The surface this nanobody covers is a patch of strands and adjoining loops, rich in tyrosines and basic side chains, on a LAGLIDADG homing endonuclease domain-containing protein from the Patescibacteria group. Every structure and outcome here comes from computation, with no binding measured in the lab.

Target sequence: MIHRIMVGHMLGDGHIAKVYRGNSYFVVHRKAKHHEYNLWTKNVLLDNGFIVSDNYPKIGQSYGSNNFPSSYLRTGRGKFWSEQRLLWYRNGQKILPRKYIEKNFDNLSFLLWFLDDGDSNGRISTDSFLRNDVIFLRDFINQKYGIRFNIQHQHNRPQHNILKCPKKKRNKLSAIFQSPSISIPCMSYKLNWT

Starting nanobody: QVQLQESGGGLVQPGGSLRLSCAASGRTGSNYTMGWFRQAPGKGREFVASIFVIDDDTDYTDSVKGRFTISRDNAKNTMYLQMNNLKPEDTATYYCARGRAFIDPWNPKLYQHWGQGTQVTVSS

Predicted structure:
Amino acid sequence: MIHRIMVGHMLGDGHIAKVYRGNSYFVVHRKAKHHEYNLWTKNVLLDNGFIVSDNYPKIGQSYGSNNFPSSYLRTGRGKFWSEQRLLWYRNGQKILPRKYIEKNFDNLSFLLWFLDDGDSNGRISTDSFLRNDVIFLRDFINQKYGIRFNIQHQHNRPQHNILKCPKKKRNKLSAIFQSPSISIPCMSYKLNWT
Amino acid sequence: QVQLQESGGGLVQPGGSLRLSCAASGRTGSNYTMGWFRQAPGKGREFVASIFVIDDDTDYTDSVKGRFTISRDNAKNTMYLQMNNLKPEDTATYYCARGRAFIDPWNPKLYQHWGQGTQVTVSS
């Protein structure tokens, strides 16, 4: 259960913080309007035996100069998080562990990733990914689900790619996202494709 | 562009205290990690303390834990290192640094912005 959740969140807004003489911990920083998604993530973590302090997720003001209200979730420190940090990071930067993704990515992973990075036009933001990783994800999704996403470039930013689901495949993608039978009402607007 | 400037160094007797400041200027909004490093002559830059600004989680090298406290004042874009019970082995040039969120905070190679340093000398 937890590995499928990790793939979804780590492709999306999830991060792992590194600590000097201690174990790492998992964090998710989302907009305040997405606080229910952080509550859902907390409950899944608790159900899988992970420590999350009662005062998380916290709603607060934005960090830095952005001035947006936010929801911040963090776990307690643990060896599992240190192992995940080794898997998802190289030289302090997030990377894509392709074999781990291939083994553990399923309909729930896909839904969770889309809720973080997707939009109502069937696009998935991949701004933080190297182009070769975007190609990997496109090809993996096509092999697993028979849905070939289009890779699009953002204007004047050729290293920033977007994956867009073809209109002909959106009903199939919708069925994939309904299969996990979970409800995160504050995120439902991202699944409303017309 | 971020610019960092340390201040507050000086000469102090063993057992004394100093408070270092790291003033940031330029574009400073974002989720980031701040760190203090020190360098004695003939040695590399050694991790002292870090603060993860999104949750104010702090960390310290063993030799300063319980004696040094890292903090920040977001309104002034200033980070501090309160150094208490100073020892001769704390003598070094102290540098503040800023790196991206979620880096390995003890690794000086992962920090993108550095101050010019402030000297701390602990001598009787």
């Amino acid at each position: 259960m937890i590995h499928r959740i990790m793939v979804g969140h780590m492709l999306g807004d999830g991060h792992i913080a590194k600590v000097y003489r201690g174990n790492s911990y998992f964090v998710v920083h989302r907009k305040a309007k997405h606080h229910e998604y952080n509550l859902w993530t907390k409950n899944v973590l608790l159900d899988n035996g992970f420590i999350v302090s009662d005062n998380y997720p916290k709603i607060g003001q934005s960090y830095g100069s952005n001035n947006f209200p936010s929801s911040y979730l963090r776990t307690g420190r643990g060896k599992f998080w240190s192992e995940q940090r080794l898997l998802w990071y190289r030289n302090g930067q997030k990377i894509l562990p392709r074999k781990y993704i291939e083994k553990n990515f399923d309909n729930l992973s896909f839904l969770l990733w889309f809720l973080d990075d997707g939009d109502s036009n069937g696009r998935i933001s991949t701004d933080s990914f190297l182009r070769n990783d975007v190609i990997f994800l496109r090809d993996f999704i096509n092999q697993k689900y028979g849905i070939r996403f289009n890779i699009q470039h953002q204007h004047n930013r050729p290293q920033h790619n977007i994956l867009k689901c073809p209109k002909k495949k959106r009903n199939k993608l919708s069925a994939i996202f309904q299969s996990p039978s979970i409800s995160i009402p504050c995120m439902s607007y991202k699944l409303n494709w017309t | 562009q971020v610019q960092l400037q340390e201040s507050g160094g000086g000469l102090v007797q063993p057992g004394g205290s100093l408070r270092l400041s790291c003033a940031a200027s330029g574009r400073t909004g974002s989720n980031y990690t701040m760190g203090w490093f020190r360098q004695a002559p003939g040695k590399g830059r050694e991790f002292v303390a870090s603060i993860f600004v999104i949750d104010d989680d702090t960390d310290y090298t063993d030799s300063v834990k319980g004696r040094f406290t890292i903090s920040r004042d977001n309104a002034k874009n200033t980070m501090y290192l309160q150094m208490n019970n100073l020892k001769p082995e704390d003598t070094a040039t102290y540098y503040c640094a800023r790196g991206r969120a979620f880096i390995d905070p003890w690794n000086p190679k992962l920090y993108q912005h550095w101050g010019q340093g402030t000297q701390v000398t602990v001598s009787s």

Numbering runs sequentially along each chain rather than by an antibody scheme. All substitutions are in the binder, and each trial is compared with the current lead, initially the starting design.

Trial 1 is Phe102Glu. This CDR3 phenylalanine rests against target His15, Ala17 and Val27, and its backbone hydrogen-bonds to target Arg85. The variant is far inferior by the score and cannot be placed reliably. A carboxylate probably suits this largely nonpolar spot poorly.

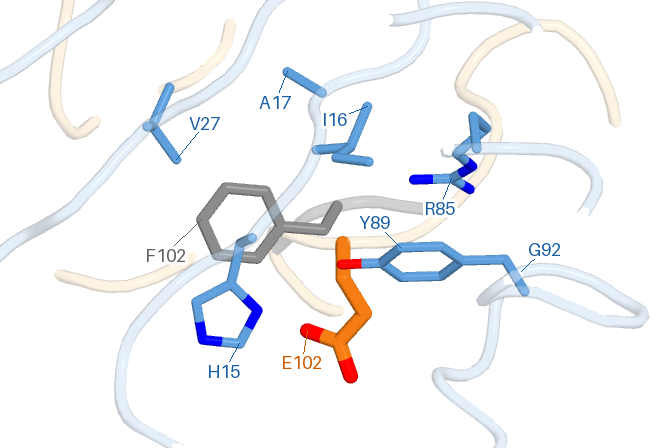
Phe102Glu near target His15, Ala17, Val27 and Arg85, with the old side chain gray, the new one orange and target residues blue. Only one of the repeated predictions is pictured each time, with dashes for its possible hydrogen bonds; the text counts only contacts that most of the models share.

Trial 2, Phe102Pro, replaces the same ring over target His15, Ala17 and Val27. It too is inferior by a wide margin, with no dependable pose. Proline is uncharged, so the simplest explanation for both results is the missing ring, though proline also constrains the backbone.

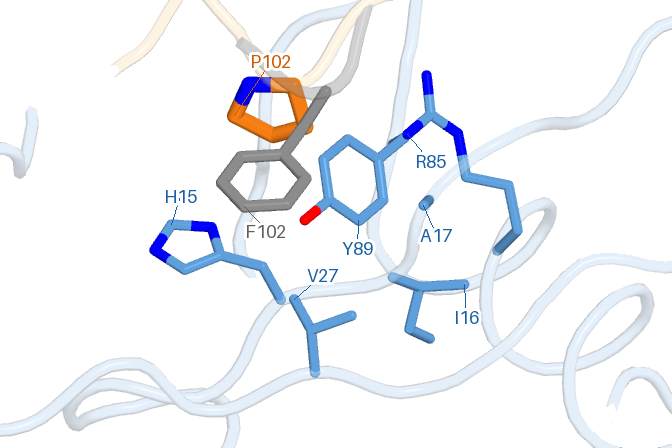
Phe102Pro beside target His15, Ala17, Val27 and Arg85.

Trial 3 combines Gly29Tyr+Ser30Asp+Trp106Phe. The two CDR1 residues only graze the target loop around Gly64 and Ser65, while Trp106 in CDR3 lies against target Lys18 and Tyr20. By the score, the combination is inferior. Its placement is uncertain, and no single substitution can be blamed.

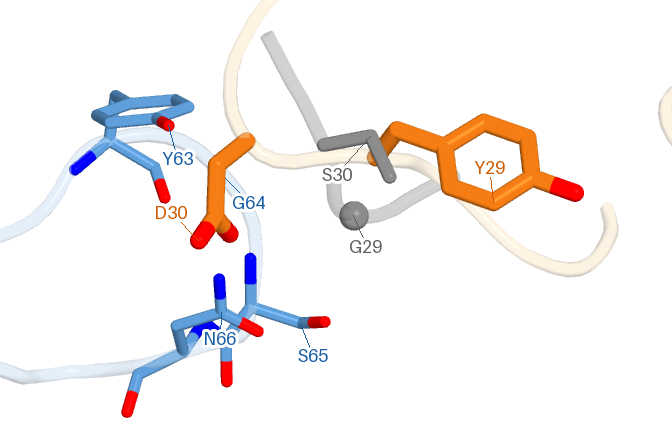
Gly29Tyr and Ser30Asp by target Tyr63, Gly64 and Ser65.

Trial 4 takes Gly29Tyr alone, at the glycine that skims target Gly64 and Ser65. The result is much inferior and has no trustworthy pose. Perhaps CDR1, as it sits here, lacks room for a ring or needs glycine's flexibility.

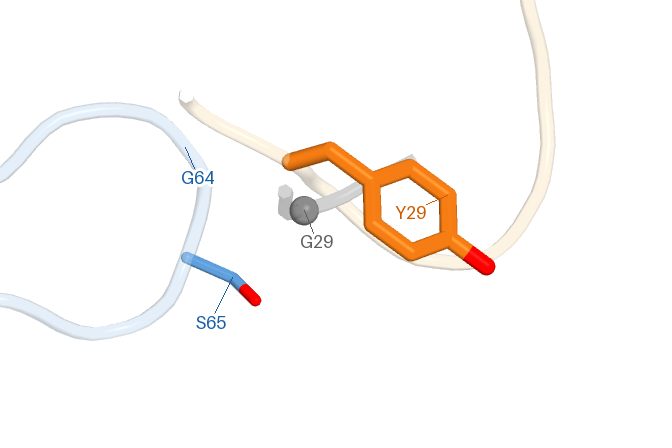
Gly29Tyr next to target Gly64 and Ser65.

In trial 5, Asp57Asn changes a CDR2 residue that touches target Tyr25 and forms salt bridges with target Arg74 and Arg77. The score makes it far inferior, and the complex is no longer predicted with confidence. Asparagine keeps the shape but drops the charge, which suggests that the arginines need an acidic partner.

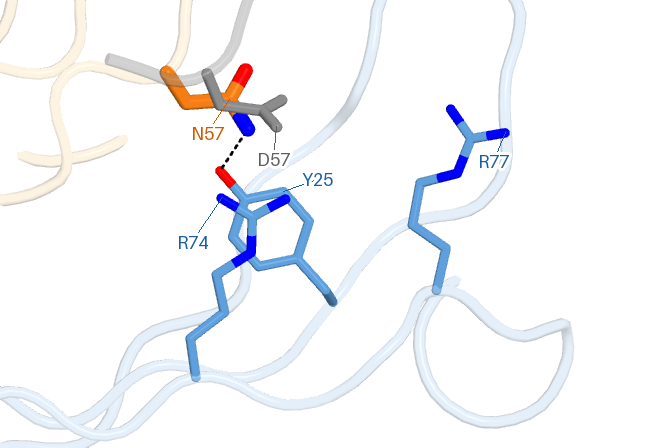
Asp57Asn facing target Tyr25, Arg74 and Arg77.

Trial 6 is Phe52Trp+Arg100Tyr+Phe102Tyr. Phe52 in CDR2 brushes target Ala17, Tyr25 and Tyr72, Arg100 in CDR3 just reaches target Gln93, and Phe102 covers the patch around target Val27. This set is heavily inferior by the score. Crowding by larger rings is possible, but without a reliable pose the cause stays open.

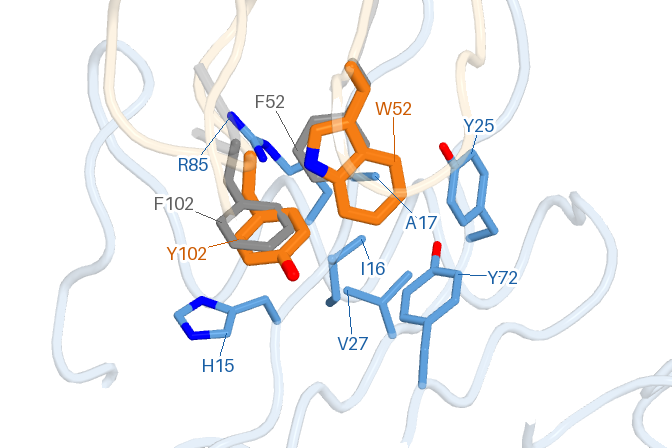
Phe52Trp and Phe102Tyr among target His15, Ala17, Tyr25, Val27 and Tyr72.

Trial 7, Leu110Phe, alters a CDR3 leucine in faint contact with target Asn91 and Gly92. It comes out far inferior, with no convincing placement. Such marginal contacts do not explain so large an effect.

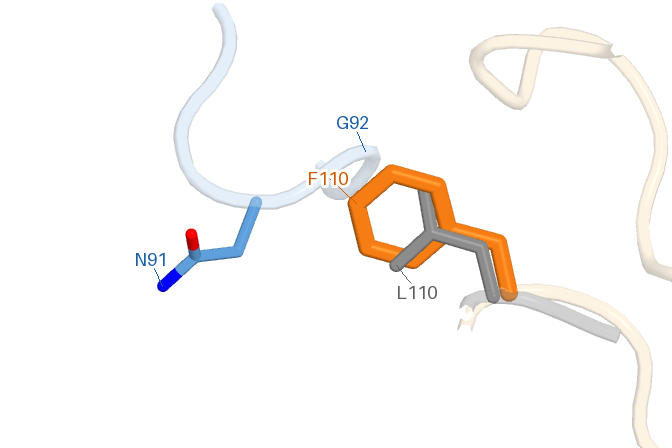
Leu110Phe near target Asn91 and Gly92.

Trial 8 brings Asp55Arg+Ile103Tyr+Asp104Asn. Asp55 in CDR2 hydrogen-bonds to target Tyr25 and Tyr72 and pairs with target Arg74. In CDR3, Ile103 grazes target Lys18, Arg85 and Gly92, and Asp104 pairs with that same Arg85. The variant is greatly inferior by the score and finds no secure pose. Removing two acids and adding a positive charge against a basic surface is a likely cause, though the effects cannot be separated.

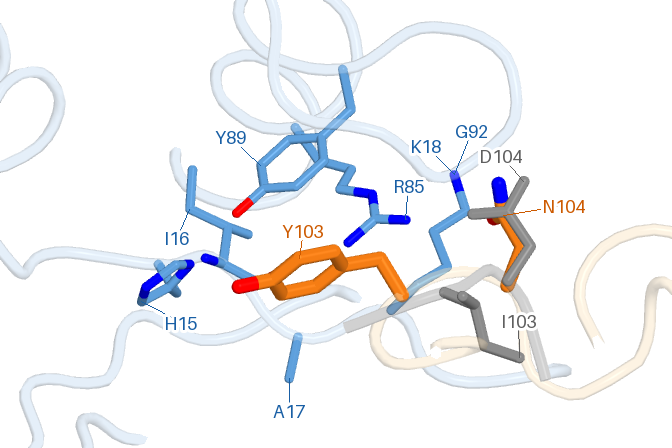
Ile103Tyr and Asp104Asn around target Lys18, Arg85 and Gly92.

Trial 9 is Gly29Tyr+Asn31Phe+Trp106Phe. Gly29 skims target Gly64 and Ser65, Asn31 in CDR1 has no consistent contact, and Trp106 leans on target Lys18 and Tyr20. By the score this is far superior, and all three substitutions pass into the current lead.

The pose shifts. Phe31 nestles against target Lys58, Ile59, Gly60, Ser62 and Tyr72, and its backbone hydrogen-bonds to the backbones of target Gln61 and Tyr63. Tyr29 lies along target residues 61 to 63, while Phe106 keeps the tryptophan's partners and adds target Val19. Binder Ser30 also bonds to the target Gln61 backbone and binder Arg27 to target Asn67, although binder Asp55 loses its bonds to both tyrosines. CDR1 now grips a stretch it hardly used, which probably explains the gain. Asn31Phe is the one ingredient absent from trial 3, but it is not isolated here.

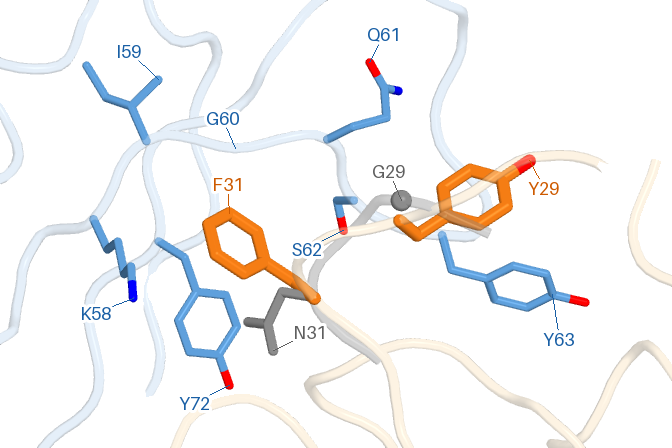
Gly29Tyr and Asn31Phe along target Lys58 through Tyr63, with target Tyr72.

Trial 10, Phe31Val, shrinks the side chain lodged among target Lys58, Ile59, Gly60, Ser62 and Tyr72. It is far inferior to the current lead. Valine keeps the backbone hydrogen bonds but packs only against target Gly60 and Tyr72, and binder Arg27, Tyr29 and Ser30 each lose a contact. The ring appears both to fill the site and to steady its neighbours.

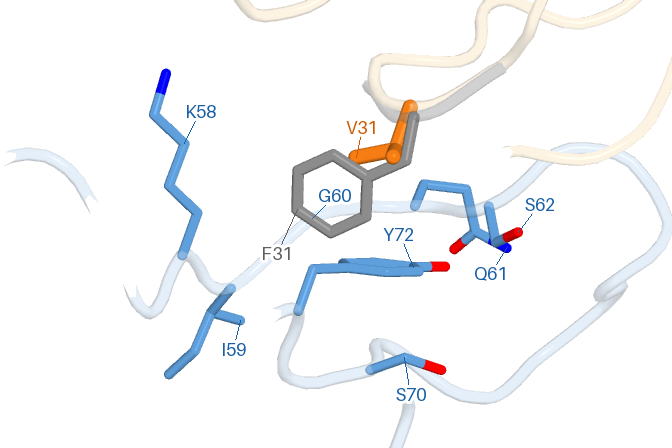
Phe31Val with target Lys58, Ile59, Gly60, Ser62 and Tyr72.

Trial 11 is Asp104Ser. The aspartate now touches target Lys18, hydrogen-bonds to its backbone and forms a salt bridge with target Arg85. The score rates serine much inferior. It retains the hydrogen bond but loses the packing and the salt bridge, so polarity alone seems insufficient here.

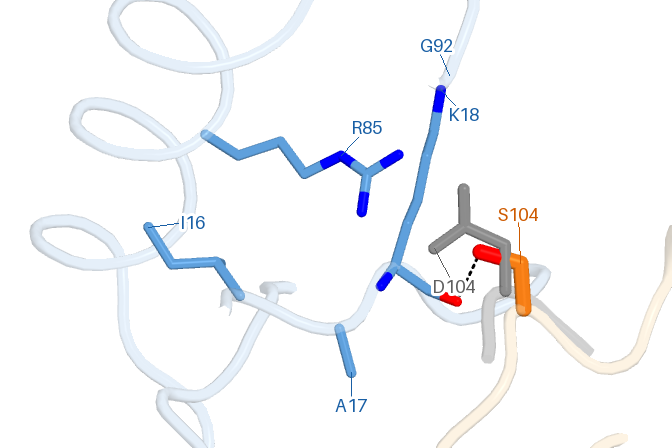
Asp104Ser near target Lys18 and Arg85.

Trial 12 joins Tyr29Phe+Phe31Leu+Phe52Tyr. Tyr29 and Phe31 hold the target stretch from Lys58 to Tyr63, and Phe52 rests on target Tyr72 and Arg74. The trio is inferior by a large margin. In a shifted pose, Phe29 only brushes target Tyr63 and Gly64, Leu31 moves to target His29, and Tyr52 touches target Ala17 and bonds to the target Lys18 backbone. CDR1's backbone pairing is gone, which may be the main cost, whichever substitution triggers it.

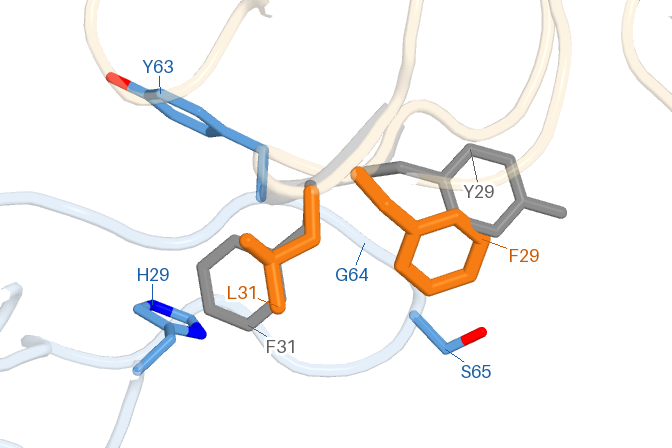
Tyr29Phe and Phe31Leu with target His29, Tyr63, Gly64 and Ser65.

In trial 13, Asp59Asn changes a CDR2 residue that lies against target Tyr20 and hydrogen-bonds to the backbones of target Tyr20 and Arg21. It is inferior by the score. Asparagine keeps the Tyr20 contacts but loses the Arg21 bond, and a few CDR3 contacts disappear too. A carboxylate, with two accepting oxygens, probably fits this backbone better.

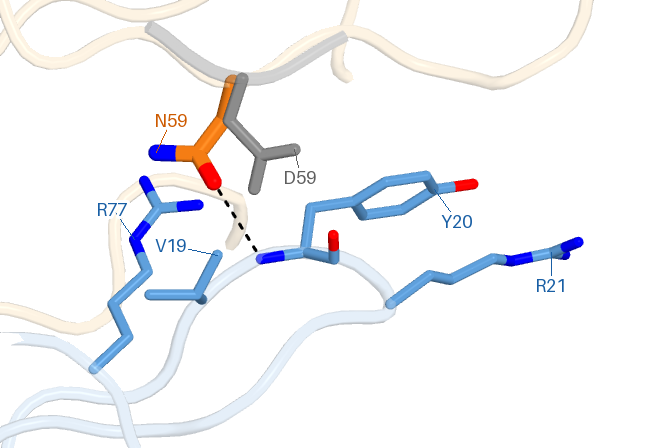
Asp59Asn beside target Val19, Tyr20 and Arg21.

Trial 14 is Tyr32Ile+Asp57Tyr+Thr58Asp. Tyr32 in CDR1 contacts target Tyr63, Asp57 bridges target Arg74 and Arg77, and Thr58 grazes the latter. The score places the variant as inferior. The pose moves, and neither Ile32 nor Asp58 holds a consistent contact. Tyr57 touches target Val19 and Arg77 and hydrogen-bonds to that arginine, which apparently fails to offset the lost salt bridges and CDR1 packing.

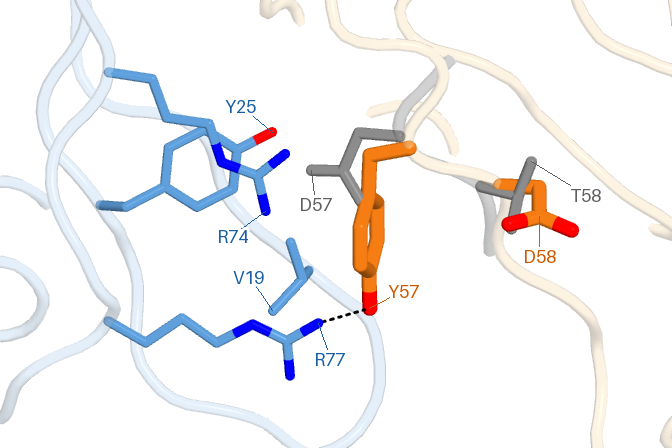
Asp57Tyr and Thr58Asp near target Val19, Arg74 and Arg77.

Trial 15 makes Ser30Asp, where the serine sits against target Gly60 and hydrogen-bonds to the target Gln61 backbone. This one is superior by the score and becomes the current lead. Aspartate makes the same contacts, so they do not explain the gain, though extra negative charge may suit the basic surface. Elsewhere, binder Ile54 gains a backbone hydrogen bond to target Lys58, binder Asp55 meets target Tyr56, and binder Phe52 trades target Tyr72 and Arg74 for Tyr25.

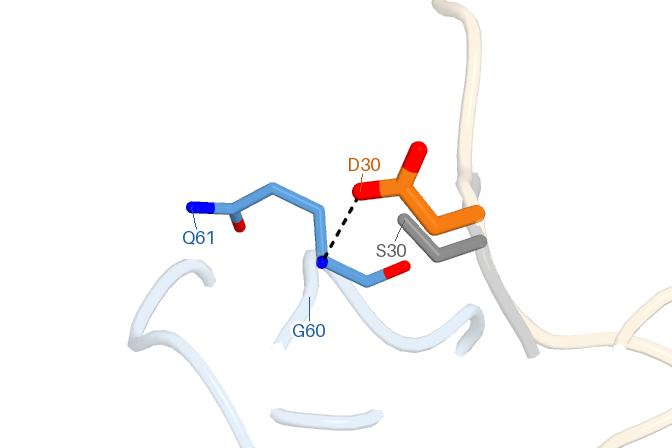
Ser30Asp against target Gly60 and Gln61.

Trial 16 is Arg27Asn+Phe31Asn+Arg98Tyr. Arg27 hydrogen-bonds to target Asn67, Phe31 fills its site by target Lys58 and Tyr72, and Arg98 in CDR3 leans on target Tyr63. The variant is far inferior, and its pose is unreliable. Losing the ring at 31 would fit trial 10, but either arginine could also matter.

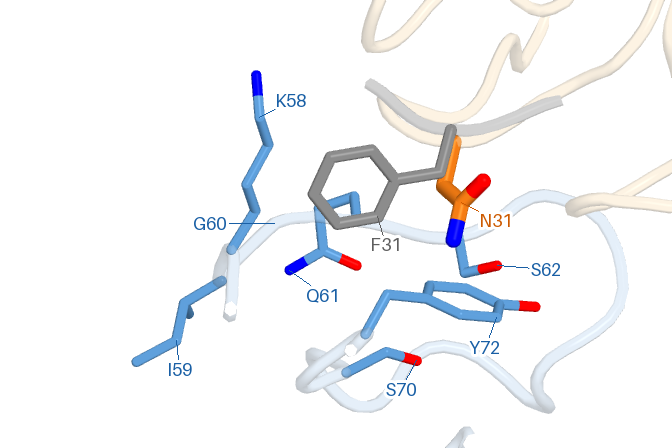
Phe31Asn among target Lys58, Ile59, Gly60, Ser62 and Tyr72.

The best design overall is the one from trial 15, carrying Gly29Tyr+Ser30Asp+Asn31Phe+Trp106Phe. It is far superior to the start by the score, and its interface is predicted with confidence.

Final nanobody: QVQLQESGGGLVQPGGSLRLSCAASGRTYDFYTMGWFRQAPGKGREFVASIFVIDDDTDYTDSVKGRFTISRDNAKNTMYLQMNNLKPEDTATYYCARGRAFIDPFNPKLYQHWGQGTQVTVSS

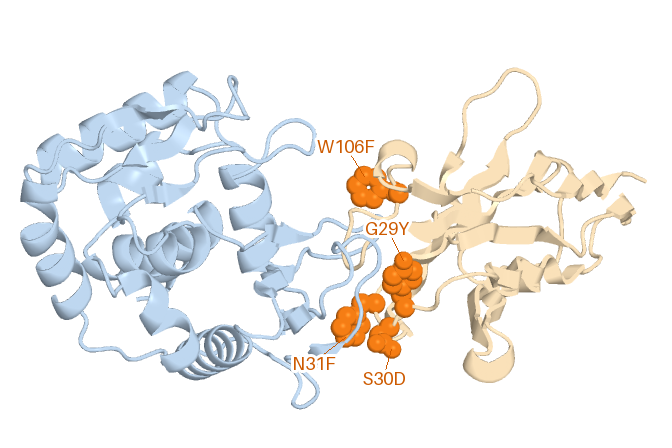
The whole final complex, with the target pale blue, the binder pale orange and side chains that differ from the start as orange spheres.

For this target, the predictions favor two aromatic anchors on the binder. Phe31 fills the site between target residues 58 to 62 and Tyr72, beside CDR1's backbone pairing with the target. Phe102, tested only in the starting pose, ends up against target Tyr25, Val27, Tyr56, Tyr72 and Arg74. Tyr29 and Phe106 add packing, but are supported only in combination with Phe31.

Around these, the predictions favor binder aspartates: 57 for target Arg74 and Arg77, 104 for target Arg85, 59 for the target Tyr20 and Arg21 backbone, and 30 beside target Gln61. Binder Asp55 also pairs with target Arg74, though it is never tested alone. They disfavor neutralizing these acids, shrinking either anchor, and adding a lone ring at a marginal contact, as at binder positions 29 and 110 in the starting design.